# Mutational analysis of a minibinder against shikimate kinase

The target is a bacterial shikimate kinase, an enzyme of the pathway that supplies aromatic amino acids.

Target sequence: MSVGAATRPASSGSVTTTRVLLTGMSGVGKSALLAALRERGWRTVDADEDGLVTEYPDRTDLHLAELEAILRQPRHDRPLIVAATGEGQGQLYPFVDHVVLLTAPWPVLEERLATRSGNAFGKEPGERERVRADVETYEPLLRRGADLVVDTSQVALEDLAEQIDALATQEDAR

Its binding site combines strand residues (R43 to V45, L80), helical residues (D48 to D50, L64 to E66, A69, I70) and loops (G51, L52, H63, Q73, P74, H76, R78). The binder has 66 residues.

Starting binder sequence: MDREERKRRAREKLARFLERVRDYFDSEEAFEEFVALLARRYGFDDAEEFRRWLAEAFPGARPPRQ

Structure prediction before any mutation:
Amino acid sequence: MSVGAATRPASSGSVTTTRVLLTGMSGVGKSALLAALRERGWRTVDADEDGLVTEYPDRTDLHLAELEAILRQPRHDRPLIVAATGEGQGQLYPFVDHVVLLTAPWPVLEERLATRSGNAFGKEPGERERVRADVETYEPLLRRGADLVVDTSQVALEDLAEQIDALATQEDAR
Amino acid sequence: MDREERKRRAREKLARFLERVRDYFDSEEAFEEFVALLARRYGFDDAEEFRRWLAEAFPGARPPRQ
């Protein structure tokens, strides 16, 4: 099986449906990446923006049944990426081909959160400390479940989208 | 933005989500099962009532709490 002999027909260009779970703490860049991948033809779900979470002061509960139902759908000709960070996310791992963790150093996260909120971030008592504590508590757990970890302060958005897009190509060549 | 406007925007986002993900399911039956699952989370007895709530905006109505 040479590389040239294994070349697929150039019909639709996609013969498999890669499924990615995208995870990471608030501010790491999940939404921007989903938008970039959508432009590349990916199916996208954002658990936060699409209303598939229940927020509490101290945790985010994922709507696991709904997220799982989406992930269990039969193969499609477009790859799928689901962004989800929250309680129970590990139950989704068996239904995806890759778990990708986005990270950023705390100073970068803090600045992004402030900018996104119009400098409202950190105004509530204990908010900055709580969010930082969440990052310190959960990022190590997220790392243990991830197949790929990307520091978004070190990678341009389009390069990151290319890297994720390559996962779909790599799975097809498997 | 007041409370009523926030609820209306949430309904619009959910309706747009459902419209966007319809073709993620390989049959209408599979999609309807998903809508029914989602409707139960919002406290509706069936998907048709839930869809009417999303599409027609009941004056003063609000989704059941989760």

All structures, and all verdicts on whether a mutation helps, harms or spares binding, come from computation rather than measurement. Each design is built on and compared with the working design, the best so far. Mutated positions always belong to the binder.

## 1. Positions 24 and 37

The first design combines Y to D at position 24 with L to Y at position 37. Y24, in helix 1, lies against target R43, V45 and L80 and hydrogen-bonds to the T44 backbone; L37, in helix 2, rests on target A65 and E66.

Predicted binding is greatly reduced. No reliable complex emerges, though a charge in place of the ring and extra bulk at 37 are both plausible causes.

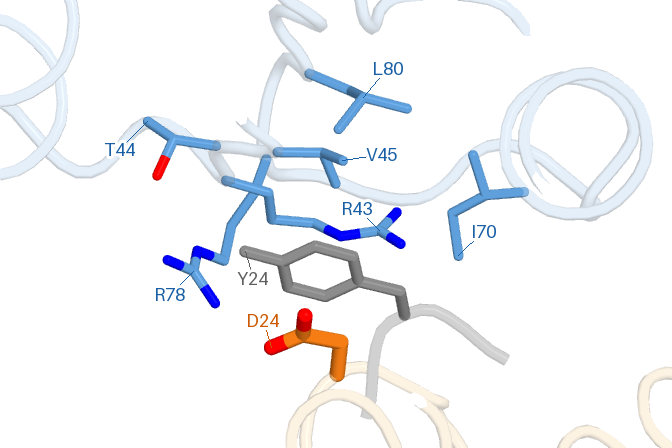
Y to D at position 24 near target R43, V45 and L80, with the old side chain gray, the new one orange and target residues blue. These views use one predicted model apiece and draw its polar contacts as dashes; the description keeps to bonds found in a majority of the models.

## 2. Positions 17 and 37

The mutations are F to P at position 17 and L to E at position 37. F17, in helix 1, covers target D50 and L52, while L37 meets target A65 and E66.

The modelled interaction gets much weaker, and the binder cannot be placed with confidence. Proline may disrupt the helix, and glutamate may repel target E66.

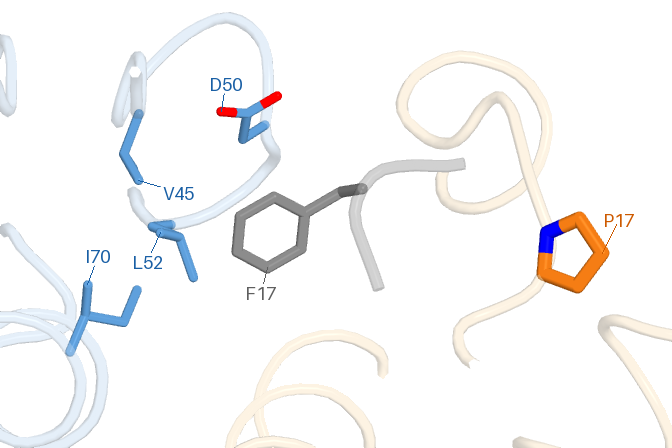
F to P at position 17, overlaid on the earlier pose, with target V45, D50, L52 and I70.

## 3. Positions 13 and 20

Helix 1 receives K to Q at position 13 and R to M at position 20. K13 only grazes target E49, whereas R20 forms a salt bridge with target D50 and a hydrogen bond to the T44 backbone.

The pair is predicted to diminish binding sharply, leaving the arrangement uncertain. Two positive charges disappear beside an acidic patch, and methionine cannot reproduce arginine's polar bonds.

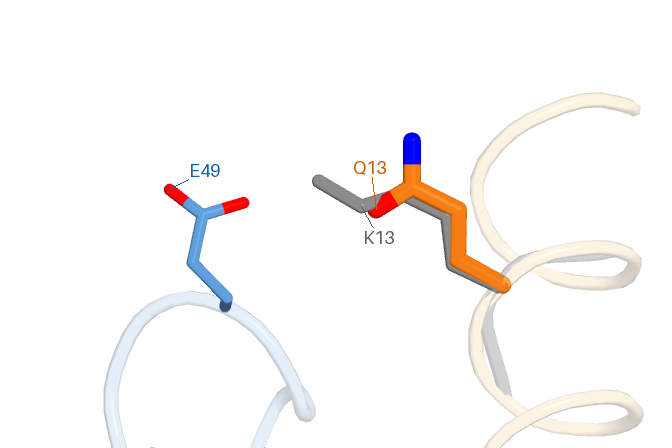
K to Q at position 13, overlaid on the earlier pose, with target E49.

## 4. Positions 17 and 41

Here F to I at position 17 accompanies R to H at position 41. F17 rests on target D50 and L52. R41, in helix 2, lies along target H63 and E66, hydrogen-bonding to the former and forming a salt bridge with the latter.

This design is predicted to bind far more weakly and has no dependable placement. Histidine probably lacks the reach and charge to pair with E66, and branched isoleucine may also fit poorly.

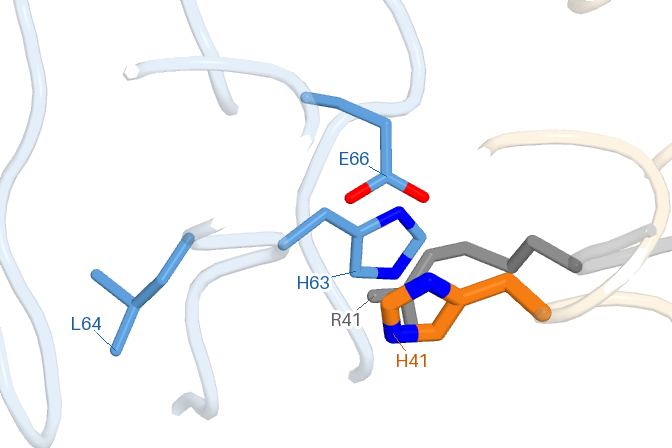
R to H at position 41, with target H63, L64 and E66.

## 5. Positions 20 and 37

R to A at position 20 is paired with L to F at position 37. R20 bonds to target T44 and D50; L37 sits against target A65 and E66.

Predicted binding falls steeply, and no trustworthy complex is obtained. Alanine cannot make either bond, and phenylalanine may crowd the target helix.

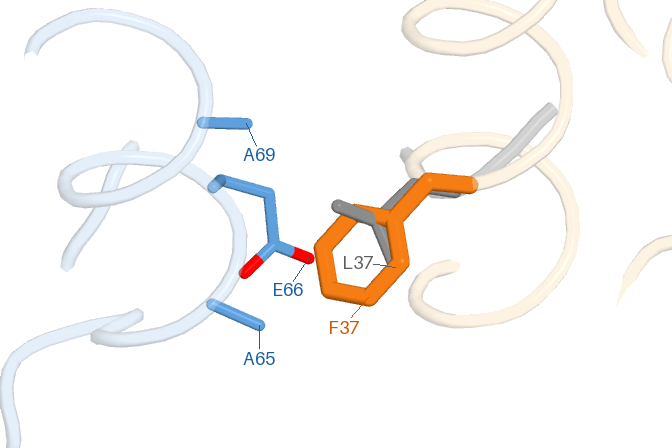
L to F at position 37, overlaid on the earlier pose, with target A65, E66 and A69.

## 6. Positions 24 and 26

This design carries Y to R at position 24 and D to E at position 26. Y24 covers the target strands at R43 to V45 and L80, and loop residue D26 touches target P74.

The modelled interaction becomes far weaker, with the binder's position unresolved. Arginine near target R43 is the more drastic change, but the two effects cannot be separated here.

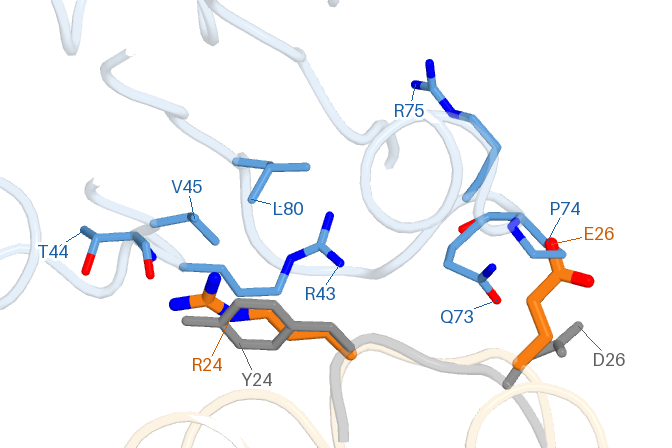
Y to R at position 24 and D to E at position 26, overlaid on the earlier pose, with target R43, V45, Q73 and P74.

## 7. Positions 37 and 41

Helix 2 takes L to I at position 37 and R to K at position 41. L37 contacts target A65 and E66, and R41 bonds to target H63 and E66.

Predicted binding is reduced. I37 keeps E66 but loses A65, while K41 touches both former partners without the hydrogen bond or salt bridge. Shape and reach seem to matter even when chemical class is preserved.

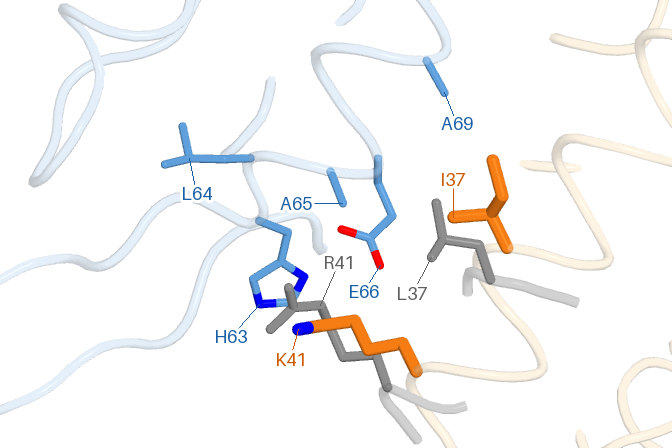
R to K at position 41 and L to I at position 37, with target H63, A65 and E66.

## 8. Positions 23 and 34

The mutations are D to S at position 23 and F to Q at position 34. D23, in helix 1, pairs with target R78 and hydrogen-bonds through its backbone to target H76. F34, in helix 2, spans target E66, A69 and I70.

The design is predicted to bind more weakly. S23 keeps the backbone bond but loses the salt bridge. Q34 retains I70 and hydrogen-bonds to the E66 backbone, apparently too little to offset the lost charge pair and aromatic packing.

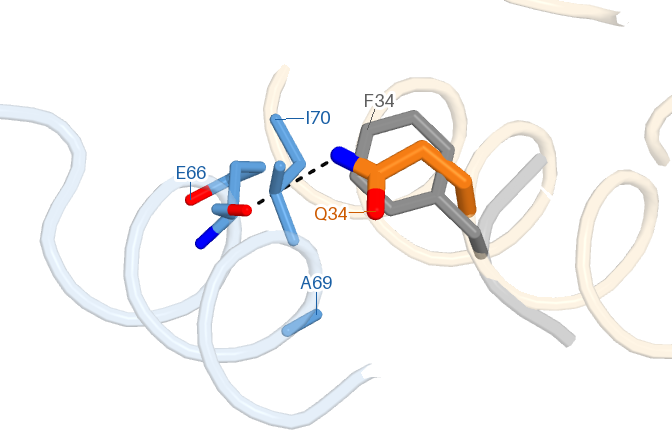
F to Q at position 34, with target E66, A69 and I70.

## 9. Positions 20 and 34

R to Q at position 20 comes with F to N at position 34. R20 engages target T44 and D50, and F34 covers target E66, A69 and I70.

These mutations are predicted to diminish binding severely, and no convincing complex forms. The amides probably replace neither the charge at 20 nor the hydrophobic surface at 34.

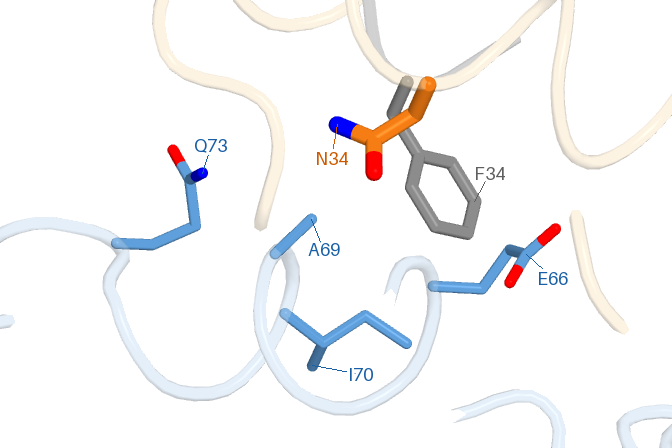
F to N at position 34, overlaid on the earlier pose, with target E66, A69 and I70.

## 10. Positions 17 and 26

F to L at position 17 is combined with D to E at position 26. F17 lies on target D50 and L52, and D26 on target P74.

Predicted binding is improved, and both mutations enter the working design. L17 keeps both partners; E26 keeps P74 and adds a backbone hydrogen bond to target Q73. Binder K13 now reaches target D50, G51 and the D48 backbone, although binder F34 loses target A69. The smaller leucine may let helix 1 settle closer, but neither mutation is tested alone.

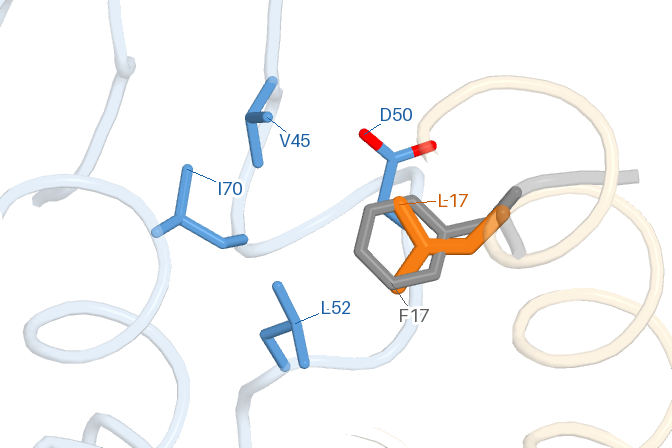
F to L at position 17, with target V45, D50, L52 and I70.

## 11. Positions 11 and 24

This design has R to A at position 11 and Y to D at position 24. R11, in helix 1, has no persistent target contact. Y24 lies across target R43, T44 and V45, hydrogen-bonding to R43 through its own backbone and to the T44 backbone.

The modelled interaction gets much weaker. A11 stays clear of the target. D24 gains a salt bridge with R43 but gives up V45 and both hydrogen bonds, and binder D23 loses its pairing with target R78. A charge pair seems a poor substitute for the ring.

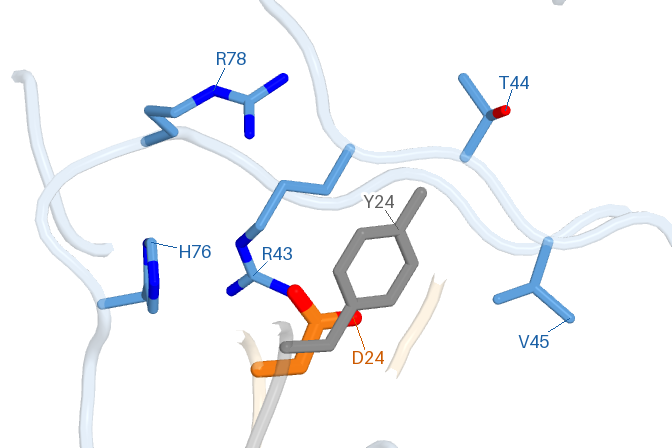
Y to D at position 24, with target R43, T44, V45 and R78.

## 12. Positions 6 and 41

R to V at position 6 joins R to K at position 41. R6, in helix 1, brushes target T54, while R41 bonds to target H63 and E66.

Binding is predicted to diminish. V6 has no lasting contact, and K41 again touches both partners without bonding to them, though binder Y42 gains contacts with target G51 and H63. Together with design 7, this suggests that arginine's guanidinium group supplies more than charge.

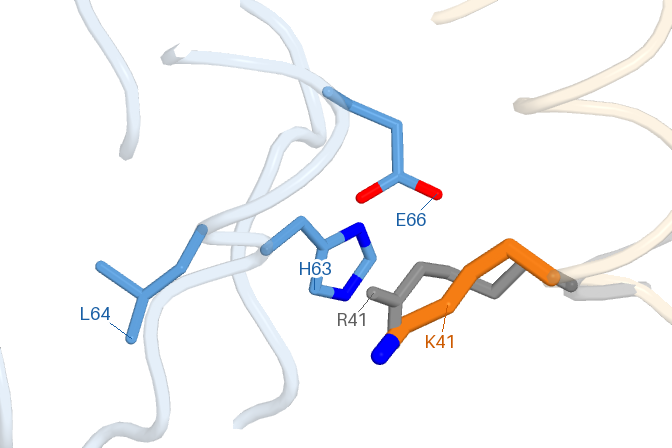
R to K at position 41, with target H63, L64 and E66.

## 13. Positions 51 and 61

The mutations are R to Y at position 51, in helix 3, and A to L at position 61, in a loop. Neither original residue consistently touches the target.

Predicted binding is essentially unchanged, and the working design stays as it is. Both replacements also lie outside the interface, which likely explains the tolerance.

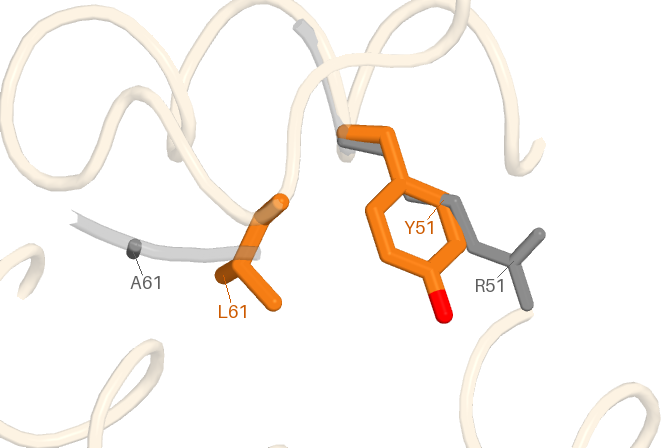
R to Y at position 51 and A to L at position 61, with no target residue close enough to draw.

## 14. Positions 6 and 24

R to K at position 6 accompanies Y to R at position 24. R6 skims target T54, and Y24 packs and hydrogen-bonds along target R43 to V45.

This design is predicted to bind much more weakly. K6 makes no stable contact. R24 leaves that strand for target Q73, H76 and L80, bonding to the I70 and Q73 backbones but approaching the like charge of target R19. Lost strand contacts and repulsion probably outweigh the new bonds.

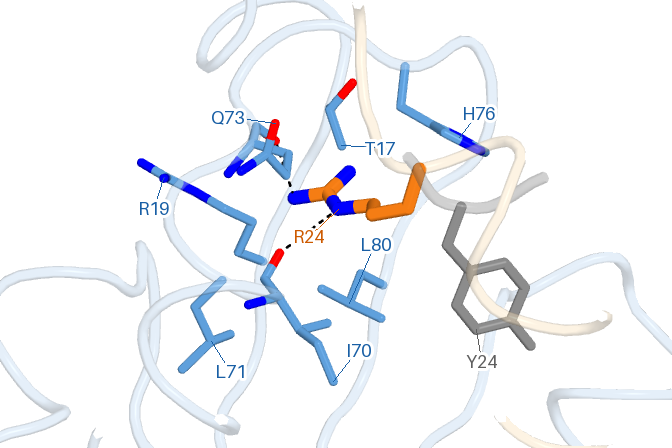
Y to R at position 24, with target R19, I70, Q73, H76 and L80.

## 15. Positions 6 and 20

Here R to Y at position 6 is paired with R to W at position 20. R6 is marginally in contact with target T54; R20 bonds to target T44 and D50.

Predicted binding is greatly reduced. Y6 has no regular partner, and W20 trades both bonds for packing on target V45. The binder shifts, its D23 losing bonds to target H76 and R78 and its Y24 the bond to target R43. R20 thus appears to help position helix 1.

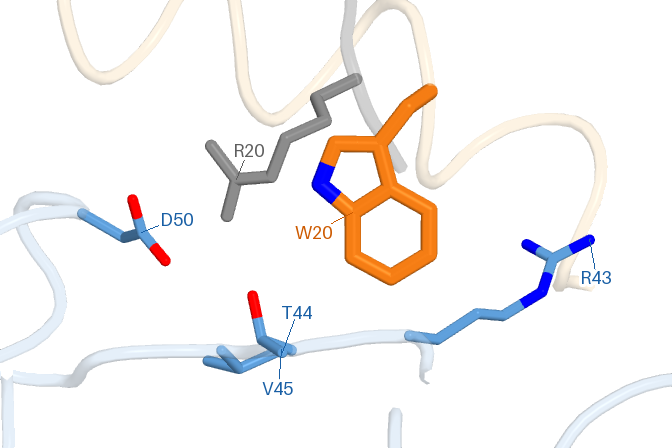
R to W at position 20, with target R43, T44, V45 and D50.

## 16. Positions 24 and 25

Y to W at position 24 comes with F to S at position 25. Y24 lies along target R43 to V45, and loop residue F25 leans on target Q73.

The modelled interaction weakens substantially. W24 touches target R43, V45 and H76 but makes neither of tyrosine's hydrogen bonds, and S25 hardly reaches Q73. An aromatic ring alone may not suffice at 24, although the truncation at 25 could share responsibility.

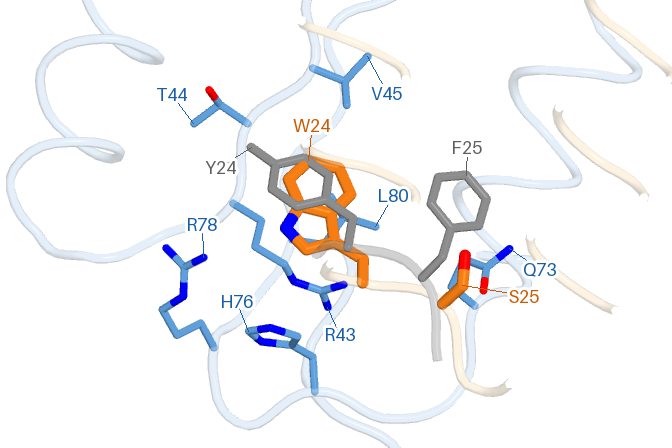
Y to W at position 24 and F to S at position 25, with target R43, V45, Q73 and H76.

## 17. Positions 10 and 21

Helix 1 receives A to L at position 10 and V to I at position 21. Neither original side chain is in sustained contact with the target.

The pair is predicted to boost binding and joins the working design. L10 reaches target G51, as does binder L14, and I21 meets target I70. Binder K13 loses its bond to target D48, and binder L38 its contact with target E66. The larger hydrophobic side chains probably fill gaps, though their separate contributions are unknown.

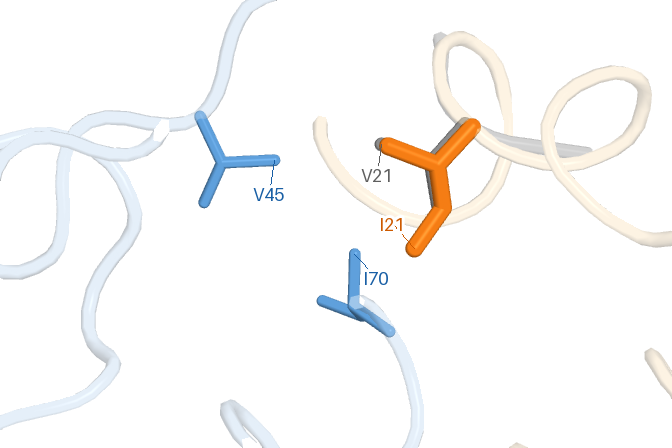
V to I at position 21, with target V45 and I70.

## 18. Positions 13 and 20

The mutations are K to R at position 13 and R to N at position 20. K13 lies against target E49, and R20 bonds to target T44 and D50.

Predicted binding is reduced. R13 only skirts target D48 to D50, N20 has no stable partner, and binder L10, D23 and Y24 each lose an interaction. Asparagine is probably too short, as well as uncharged, to hold helix 1 as arginine does.

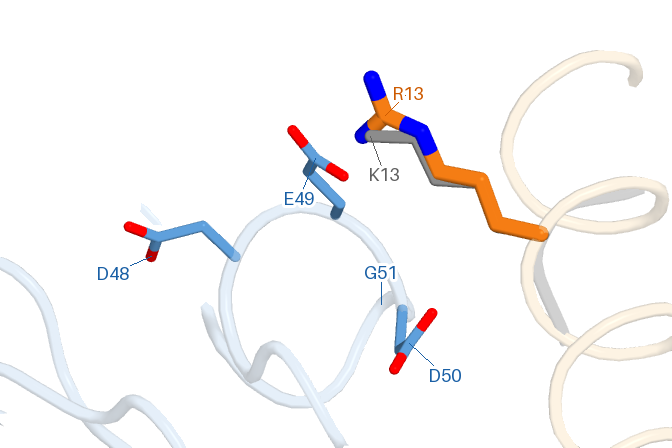
K to R at position 13, with target D48, E49, D50 and G51.

## 19. Positions 14 and 34

L to E at position 14 is combined with F to E at position 34. L14, in helix 1, rests on target G51, and F34 on target E66, A69 and I70.

The design is predicted to bind far more weakly, with no credible placement. Both mutations put negative charge where hydrophobic side chains packed, near acidic target D50 and E66, so burial and repulsion are plausible penalties.

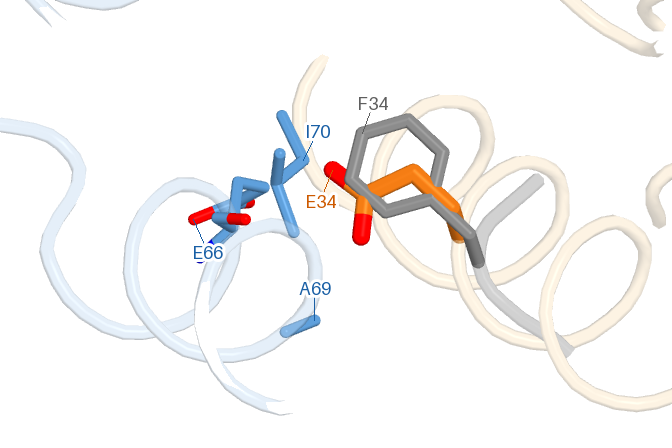
F to E at position 34, overlaid on the earlier pose, with target E66, A69 and I70.

## What the predictions favor

Design 17 is the best overall, with a confidently modelled interface and predicted binding much stronger than at the start. It carries A to L at position 10, F to L at position 17, V to I at position 21 and D to E at position 26.

Final binder sequence: MDREERKRRLREKLARLLERIRDYFESEEAFEEFVALLARRYGFDDAEEFRRWLAEAFPGARPPRQ

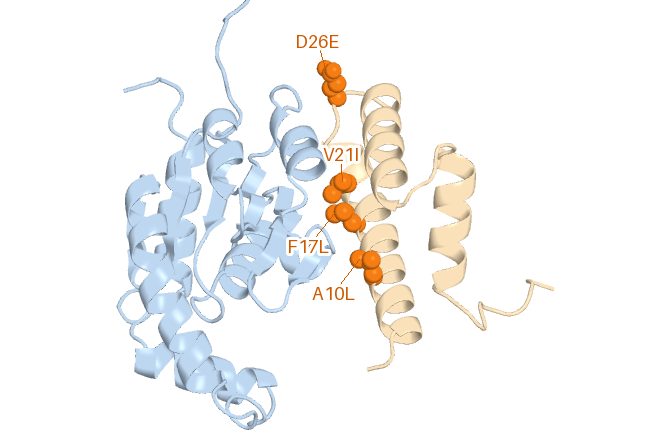
The whole final complex, with the target pale blue, the binder pale orange and side chains that differ from the start as orange spheres.

Although mutations were tested only in pairs, the predictions consistently favor binder Y24 on the target strand at R43 to V45, R20 bridging target T44 and D50, and R41 engaging target H63 and E66. An acidic residue at 23 complements target R78.

Around these, the models prefer well-fitted hydrophobic side chains: leucines at 10 and 14 over target G51, L17 on target D50 and L52, I21 and F34 on target I70, and L37 on target A65 and E66. Binder F25 and E26 meet the target loop at Q73 and P74.

The predictions argue against removing arginine at 20, substituting lysine at 41, placing a charge at 24, introducing polar residues at 34 or changing the shape of L37. Proline within helix 1 and new acidic groups facing target D50 or E66 also appear best avoided.